# Editing a minibinder against a sigma-70 region 2 protein

The target was the RNA polymerase sigma-70 region 2 domain-containing protein from Clostridiaceae bacterium.

Target sequence: MNEREGQLLKMARNGNVKAFEELTAPHQRIVYNYLLLNCADEYEACRLSQDVFVRVFEMLISDAVDGDLFTCIYRTADEVRRQKAGASRMIS

Starting minibinder: MSEEEKKKIRIRGKLNGEEFEREFDLSDPEDRKEILEFFEELVEEEGKDGKEFILRVLMSPAFPLIMQAAGLSPEEQAEFYDKALEIAKKAKS

Predicted structure:
């Protein structure tokens, strides 16, 4: 993690939403594309991507991120993808 | 920064070949309405590129997190997102 990313992470841990958005911006399209594989359309993938990063932010400010932030992002994306697959049997 | 700064989002882009940058207060329903009007203009003028811009904004955590900080209810947040998605769906080739 470079010096700039370290400063953004510190600010994000303290609840700075704009720092969190800047820190995670390179990952947002990657997560979106991953989720799109299991979505009916790009609009659903958008909402699930948003959910991933909101969950990660909440974990970050609650000191619940265990280990590397970026690993947490992709693990959370996989959880959301799996929950989407499970939700088909529960909701639709 | 101040409490008011936590409620604001900066939107940057290009409309009709001109760059723009504007700050919106998400606690202000008129500012939220202006964002949606801007999205409608983007789709009308830019077509698919306008749709892509909206989707890129909506996949970011910035809006929901700032709306939470601004005190918006889940219903108010959902209303904004549903309207924004309806606008994006109007984009045609």
């Amino acid at each position: 993690m470079n010096e700039r990313e370290g400063q953004l992470l510190k600010m994000a841990r303290n609840g700075n939403v704009k720092a969190f958005e800047e820190l995670t911006a390179p990952h947002q399209r990657i997560v979106y594309n991953y989720l799109l594989l299991n979505c009916a359309d790009e609009y659903e993938a958008c909402r699930l991507s948003q959910d991933v990063f909101v969950r990660v932010f909440e974990m970050l400010i609650s000191d619940a991120v265990d280990g590397d932030l970026f690993t947490c992002i992709y693990r959370t994306a996989d959880e959301v993808r799996r929950q989407k697959a499970g939700a088909s049997r529960m909701i639709s | 920064m101040s409490e008011e700064e936590k409620k604001k989002i900066r939107i940057r882009g290009k409309l009709n070949g001109e760059e723009f940058e504007r700050e919106f207060d998400l606690s202000d329903p008129e500012d939220r309405k202006e964002i949606l009007e801007f999205f409608e203009e983007l789709v009308e003028e830019e077509g698919k590129d306008g749709k892509e811009f909206i989707l890129r904004v909506l996949m970011s955590p910035a809006f929901p997190l700032i709306m939470q900080a601004a005190g918006l209810s889940p219903e108010e947040q959902a209303e904004f997102y549903d309207k924004a998605l309806e606008i994006a769906k109007k984009a045609k080739s």

All structures and binding outcomes described here were computed rather than measured.

## Round 1: Leu58→Lys and Leu65→Lys

Binder Leu58, in helix 3, lay against target Cys46 and made a backbone hydrogen bond to target Gln50. Binder Leu65, in helix 4, rested on target Val17, Val54 and Phe57. Predicted binding after both became lysine was much weaker, and the starting design remained the parent sequence. No reliable complex emerged, plausibly because charged side chains suit these nonpolar surfaces poorly.

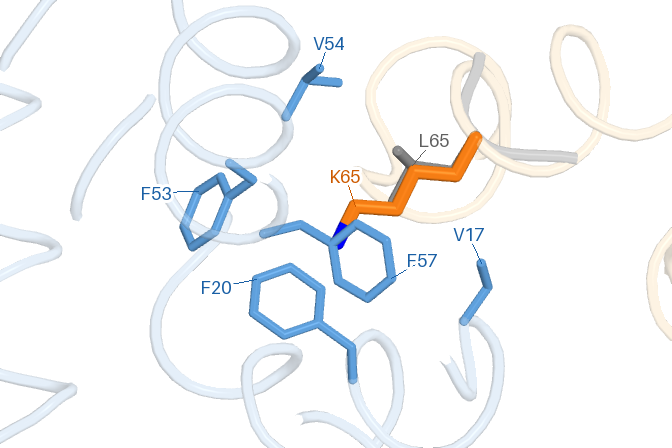
Leu65→Lys laid onto the parent's pose, with the old side chain gray, the new one orange, and target Val17, Phe20, Phe53, Val54 and Phe57 blue. Dashes in these pictures mark polar contacts in a single prediction; the discussion ignores those that don't recur across predictions.

## Round 2: Glu52→Lys and Leu65→Gln

Binder Glu52, in helix 3, formed a salt bridge with target Arg29, while binder Leu65 covered the nonpolar patch. Our model estimated that lysine and glutamine at these respective positions greatly diminished binding. The binder could not be placed with confidence. Repulsion from Arg29, a polar amide on the patch, or both may have been responsible.

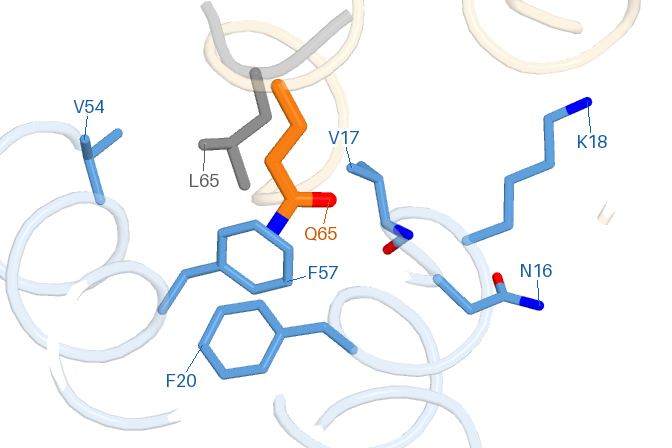
Leu65→Gln laid onto the parent's pose, with target Asn16, Val17, Lys18, Phe20, Val54 and Phe57.

## Round 3: Leu65→Ala and Gln68→Leu

In binder helix 4, Leu65 was shortened to alanine, and Gln68, which only grazed target Glu58, became leucine. These edits, when placed in the parent sequence, shifted predicted binding very unfavorably. The pose was uncertain, but alanine was probably too small to cover target Val17, Val54 and Phe57.

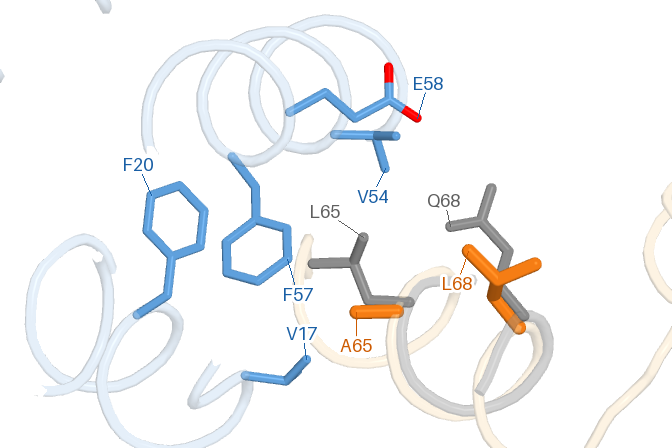
Leu65→Ala and Gln68→Leu laid onto the parent's pose, with target Val17, Phe20, Val54, Phe57 and Glu58.

## Round 4: Arg56→Glu and Leu65→Ala

The same shortening of Leu65 accompanied a charge reversal at binder Arg56, which sat in helix 3 near the likewise positive target Arg29. Under these edits, predicted affinity went down steeply. No dependable pose was found. Any benefit from relieving the repulsion may have been outweighed by the loss of leucine's packing.

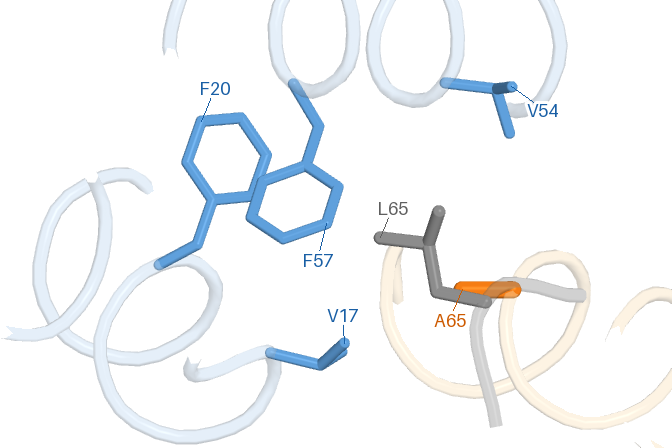
Leu65→Ala with target Val17, Phe20, Val54 and Phe57.

## Round 5: Met59→Ile and Gln68→Arg

Binder Met59, in helix 3, touched target Gln28, Arg29, Tyr32 and Cys46, whereas binder Gln68 scarcely reached target Glu58. The predicted effect of the two edits on binding, judged against the parent sequence, was an improvement, and both were carried forward.

Arg68 formed a salt bridge with Glu58. Ile59 kept methionine's partners except Arg29, and binder Pro61 gained contact with target Gln28. A long, positive side chain reaching an acidic one was a plausible source of the gain, although neither edit was tested alone.

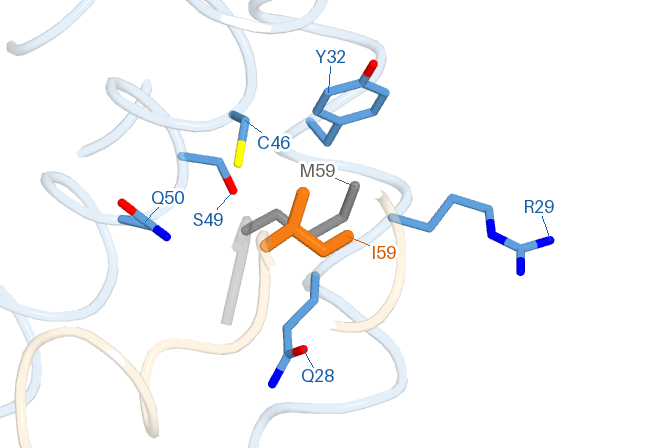
Met59→Ile with target Gln28, Arg29, Tyr32, Cys46, Ser49 and Gln50.

## Round 6: Leu65→Thr and Tyr81→Ile

Binder Leu65 still occupied the nonpolar patch, and Tyr81, in binder helix 5, leaned on target Gln50 and hydrogen-bonded to it. Modelled binding after these edits was far weaker, with no trustworthy pose. Threonine is smaller and more polar than leucine, and isoleucine lacks tyrosine's ring and hydroxyl, so either could have hurt.

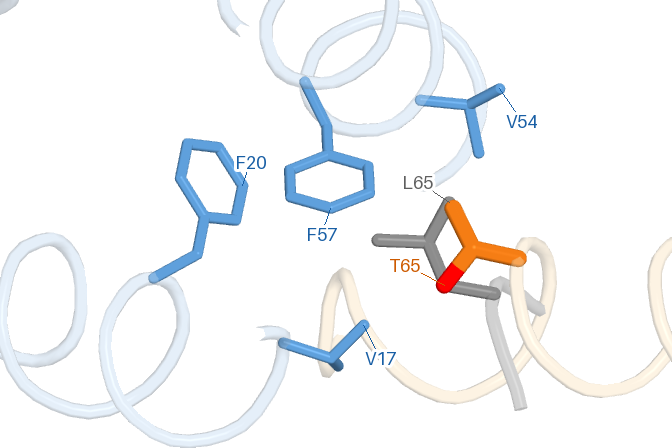
Leu65→Thr with target Val17, Phe20, Val54 and Phe57.

## Round 7: Leu58→Lys and Ile66→Val

Binder Leu58 made its backbone hydrogen bond to target Gln50, and Ile66, in binder helix 4, touched target Val17. Our model estimated that the pair of edits sharply diminished binding. New contacts could not be assigned. Lysine may have brought charge into a sheltered site, while the shorter valine may have loosened packing on Val17.

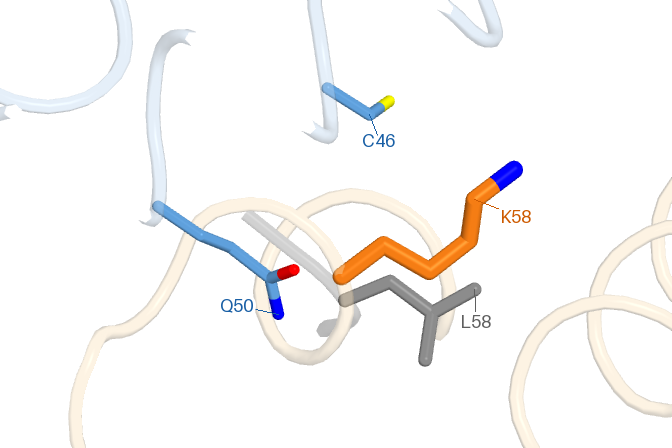
Leu58→Lys with target Cys46 and Gln50.

## Round 8: Leu55→Gln and Pro64→Leu

Binder Leu55, in helix 3, lay against target Glu42, and binder Pro64, in helix 4, against target Gln50 and Val54. The edits, when placed in the parent sequence, shifted computed binding very unfavorably. No clear pose resulted. Leucine may have crowded a site suited to compact proline, and glutamine made a packing position polar.

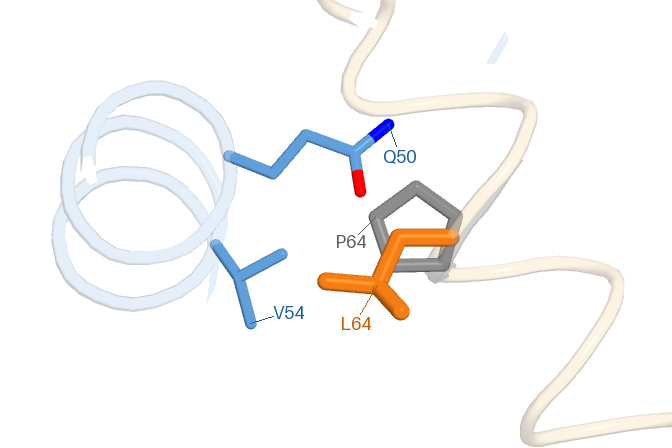
Pro64→Leu with target Gln50 and Val54.

## Round 9: Glu18→Lys and Ile59→Met

Binder Glu18, in strand 2, had no lasting target contact, while binder Ile59 touched target Gln28, Tyr32 and Cys46. Under the charge reversal and the return to methionine, predicted affinity went up, and both edits entered the parent sequence.

Met59 kept those partners and added a backbone hydrogen bond to target Ser49 and a backbone-to-backbone one with target Gln50. Binder Leu55 gained packing on target Tyr43 and Cys46, and binder Lys89 on Tyr43, while binder Pro61 left Gln28. Flexible, unbranched methionine may have let helix 3 settle better. Binder Lys18 made no stable contact, but an indirect contribution could not be excluded.

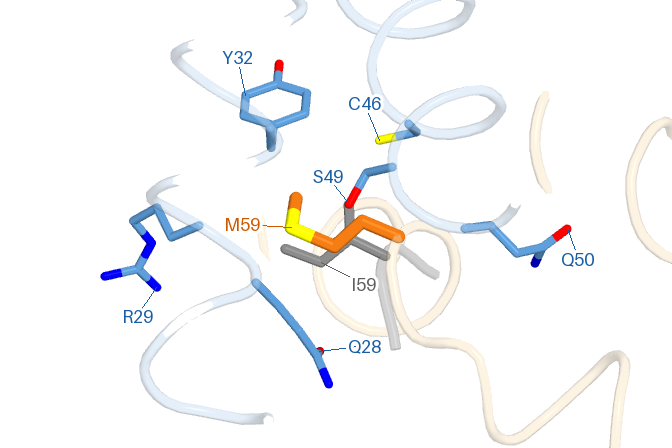
Ile59→Met with target Gln28, Arg29, Tyr32, Cys46, Ser49 and Gln50.

## Round 10: Phe53→Ala and Arg68→Glu

Binder Phe53, in helix 3, made no consistent target contact, and binder Arg68 paired with target Glu58. The predicted effect of these edits, judged against the parent sequence, was a large reduction in binding. The complex was unresolved. Glutamate would be expected to repel Glu58, and removing the phenyl ring may have weakened the binder's own fold.

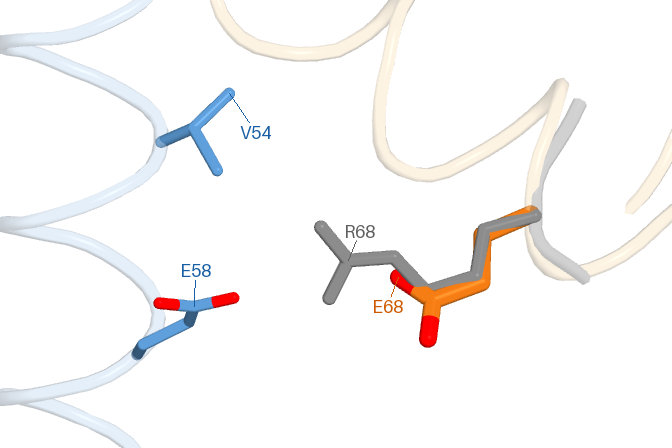
Arg68→Glu laid onto the parent's pose, with target Val54 and Glu58.

## Round 11: Arg56→Gln and Met59→Phe

Although near target Arg29, binder Arg56 now hydrogen-bonded to target Gln28 and the backbone of target Ala25. Binder Met59 nestled among target Gln28, Tyr32 and Cys46. Expected binding after the edits was much weaker, and no convincing pose remained. A rigid ring may not have fitted methionine's space, and glutamine may have been too short to keep arginine's bonds.

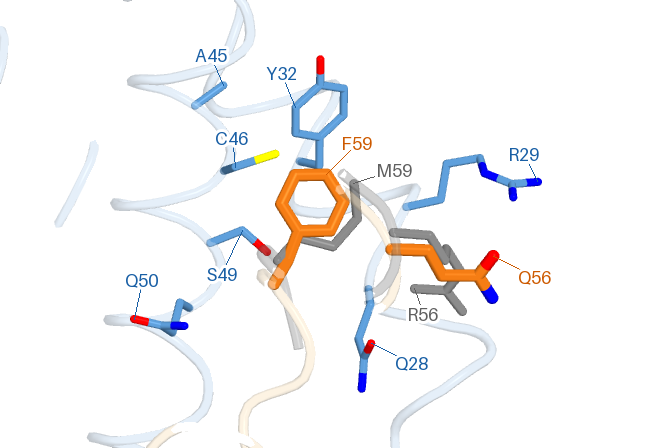
Met59→Phe and Arg56→Gln laid onto the parent's pose, with target Gln28, Arg29, Tyr32, Ala45, Cys46, Ser49 and Gln50.

## Round 12: Leu58→Met and Met59→Leu

These binder neighbors, both hydrogen-bonded through their backbones to target Gln50, exchanged side chains. Our model estimated that the exchange greatly diminished binding.

Met58 kept its bond. Leu59 touched target Tyr32 and Cys46 but lost target Gln28 and the bonds to target Ser49 and Gln50, while binder Leu55 lost Cys46. This suggested that shape mattered at position 59 as well as hydrophobicity, though Met58 may have shared the blame.

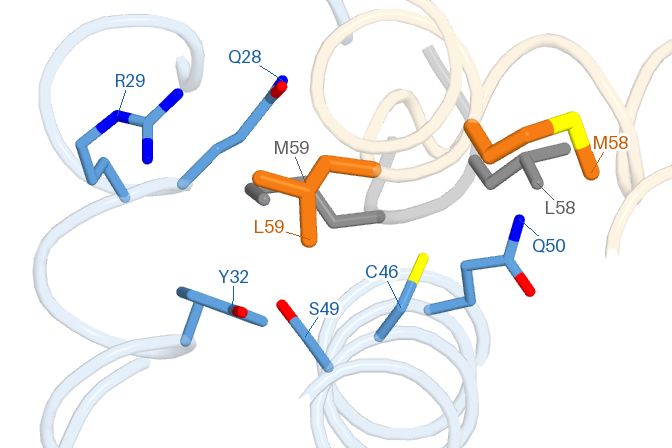
Met59→Leu and Leu58→Met with target Gln28, Arg29, Tyr32, Cys46, Ser49 and Gln50.

## Round 13: Gln77→Gly and Asp82→Glu

Neither Gln77 nor Asp82, both in binder helix 5, held a steady target contact in the parent, although Asp82 had paired with target Arg47 in the starting design. The edits, when placed in the parent sequence, shifted predicted binding favorably, and both were kept.

Glu82 formed a salt bridge with Arg47, perhaps because its extra methylene extended its reach. Binder Tyr81 gained a hydrogen bond to the backbone of target Cys46, and binder Leu85 packed against Arg47. However, binder Lys89 came near that arginine's like charge, and binder Met59 and Ala62 lost packing on target Cys46 and Glu21, respectively. Gly77 had no persistent contact to explain any part it played.

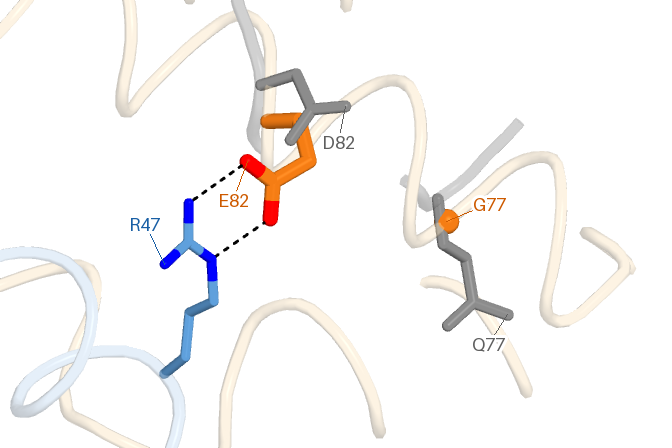
Asp82→Glu and Gln77→Gly with target Arg47.

## Round 14: Met59→Ile and Ser60→Phe

Binder Met59 rested on target Gln28 and Tyr32 and retained its backbone bonds. Ser60, in the adjoining binder loop, brushed target Glu21, Gln28 and Gln50. Under these edits, computed affinity went down sharply. No reliable arrangement emerged. Phenylalanine may have been too bulky for the loop site, and isoleucine may have cost the backbone bonds.

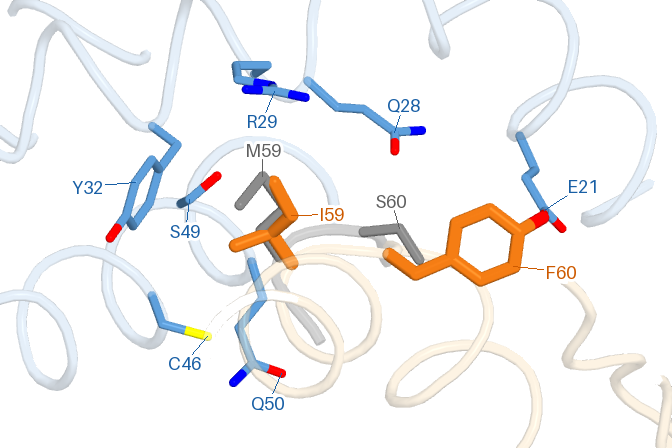
Met59→Ile and Ser60→Phe with target Glu21, Gln28, Arg29, Tyr32, Cys46, Ser49 and Gln50.

## Round 15: Met59→Lys and Pro64→Leu

Binder Met59 lay on target Gln28 and Tyr32, and binder Pro64 on target Gln50 and Val54. The modelled effect of replacing them, judged against the parent sequence, was a large reduction in binding. The pose was uncertain, but lysine would have placed positive charge near target Arg29, and leucine may again have crowded proline's site.

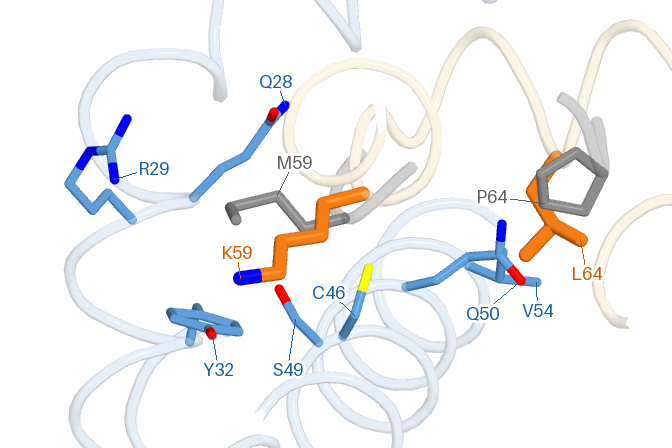
Met59→Lys and Pro64→Leu laid onto the parent's pose, with target Gln28, Arg29, Tyr32, Cys46, Ser49, Gln50 and Val54.

## Round 16: Glu82→Val and Ala88→Leu

In binder helix 5, Glu82 paired with target Arg47, and Ala88 lightly touched target Tyr43. Predicted binding after the edits was far weaker, without a credible pose. Valine could not sustain the salt bridge, and leucine may have collided with Tyr43.

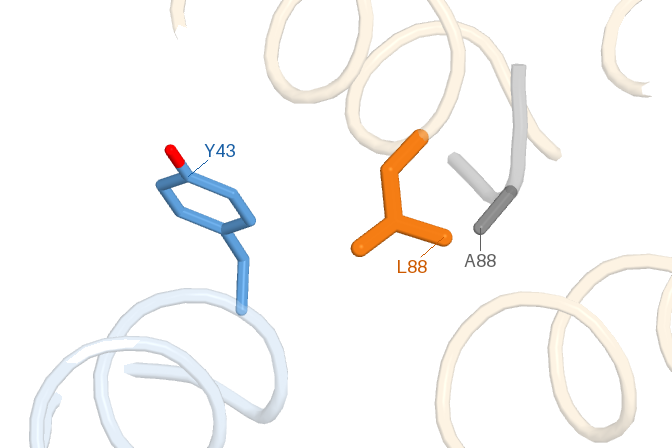
Ala88→Leu with target Tyr43.

## Round 17: Met59→Ile and Ser60→Arg

Binder Met59 still hydrogen-bonded through its backbone to target Ser49 and Gln50, and binder Ser60 only skimmed target Glu21, Gln28 and Gln50. Our model estimated that the edits greatly diminished binding.

Arg60 packed against Glu21 and formed a salt bridge with it. Binder Pro61 gained packing on Glu21 and Gln28, and binder Ala62 a backbone hydrogen bond to Glu21. Ile59 touched target Gln28, Tyr32 and Cys46 but lacked methionine's backbone bonds. Binder Arg56 lost its bonds to target Ala25 and Gln28, and binder Leu55 lost Cys46. The gains around Glu21 apparently could not repay the losses along helix 3.

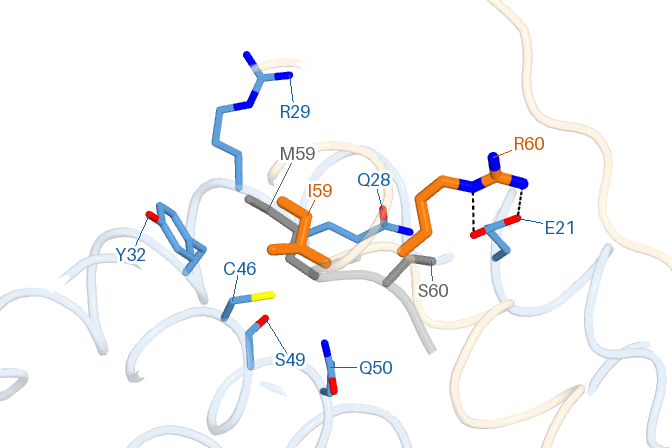
Met59→Ile and Ser60→Arg with target Glu21, Gln28, Arg29, Tyr32, Cys46, Ser49 and Gln50.

## The final design: Glu18→Lys, Gln68→Arg, Gln77→Gly and Asp82→Glu

The best design came from round 13. Its interface was modelled with confidence, and its predicted binding was far better than that of the starting design.

Final sequence: MSEEEKKKIRIRGKLNGKEFEREFDLSDPEDRKEILEFFEELVEEEGKDGKEFILRVLMSPAFPLIMRAAGLSPEEGAEFYEKALEIAKKAKS

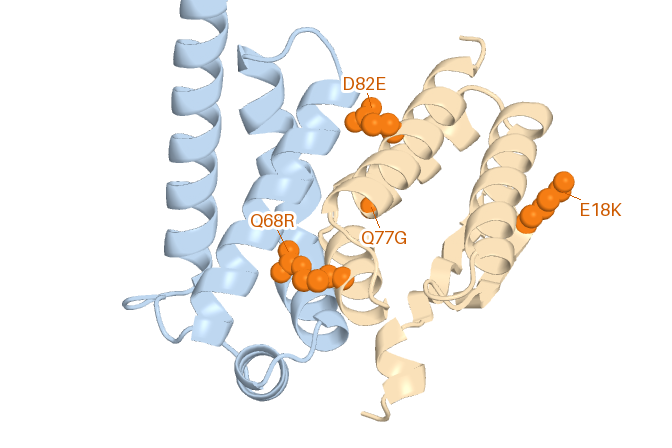
The final complex, with the target pale blue, the binder pale orange, and side chains that differ from the start as orange spheres.

The predictions favored a nonpolar center on binder helix 4: Leu65 on target Val17, Val54 and Phe57, supported by binder Ile66 and the compact Pro61 and Pro64. On binder helix 3, they favored leucines at 55 and 58, a hydrogen-bonding arginine at 56, and flexible methionine at 59, lying on target Gln28 and Tyr32 with its backbone bonded to target Ser49 and Gln50. Around this center, they favored long, complementary charges, with binder Arg68 meeting target Glu58 and binder Glu82 meeting target Arg47, against which binder Tyr81 and Leu85 also packed.

The predictions disfavored designs with small or polar residues at binder position 65, lysine at 58, reversed charge at 68, valine at 82, or added bulk at 60, 64 or 88. Branched, aromatic and charged replacements for Met59 also fared poorly, except for isoleucine when it arrived with Arg68. Because every edit came in a pair, these preferences for single positions remained inferences.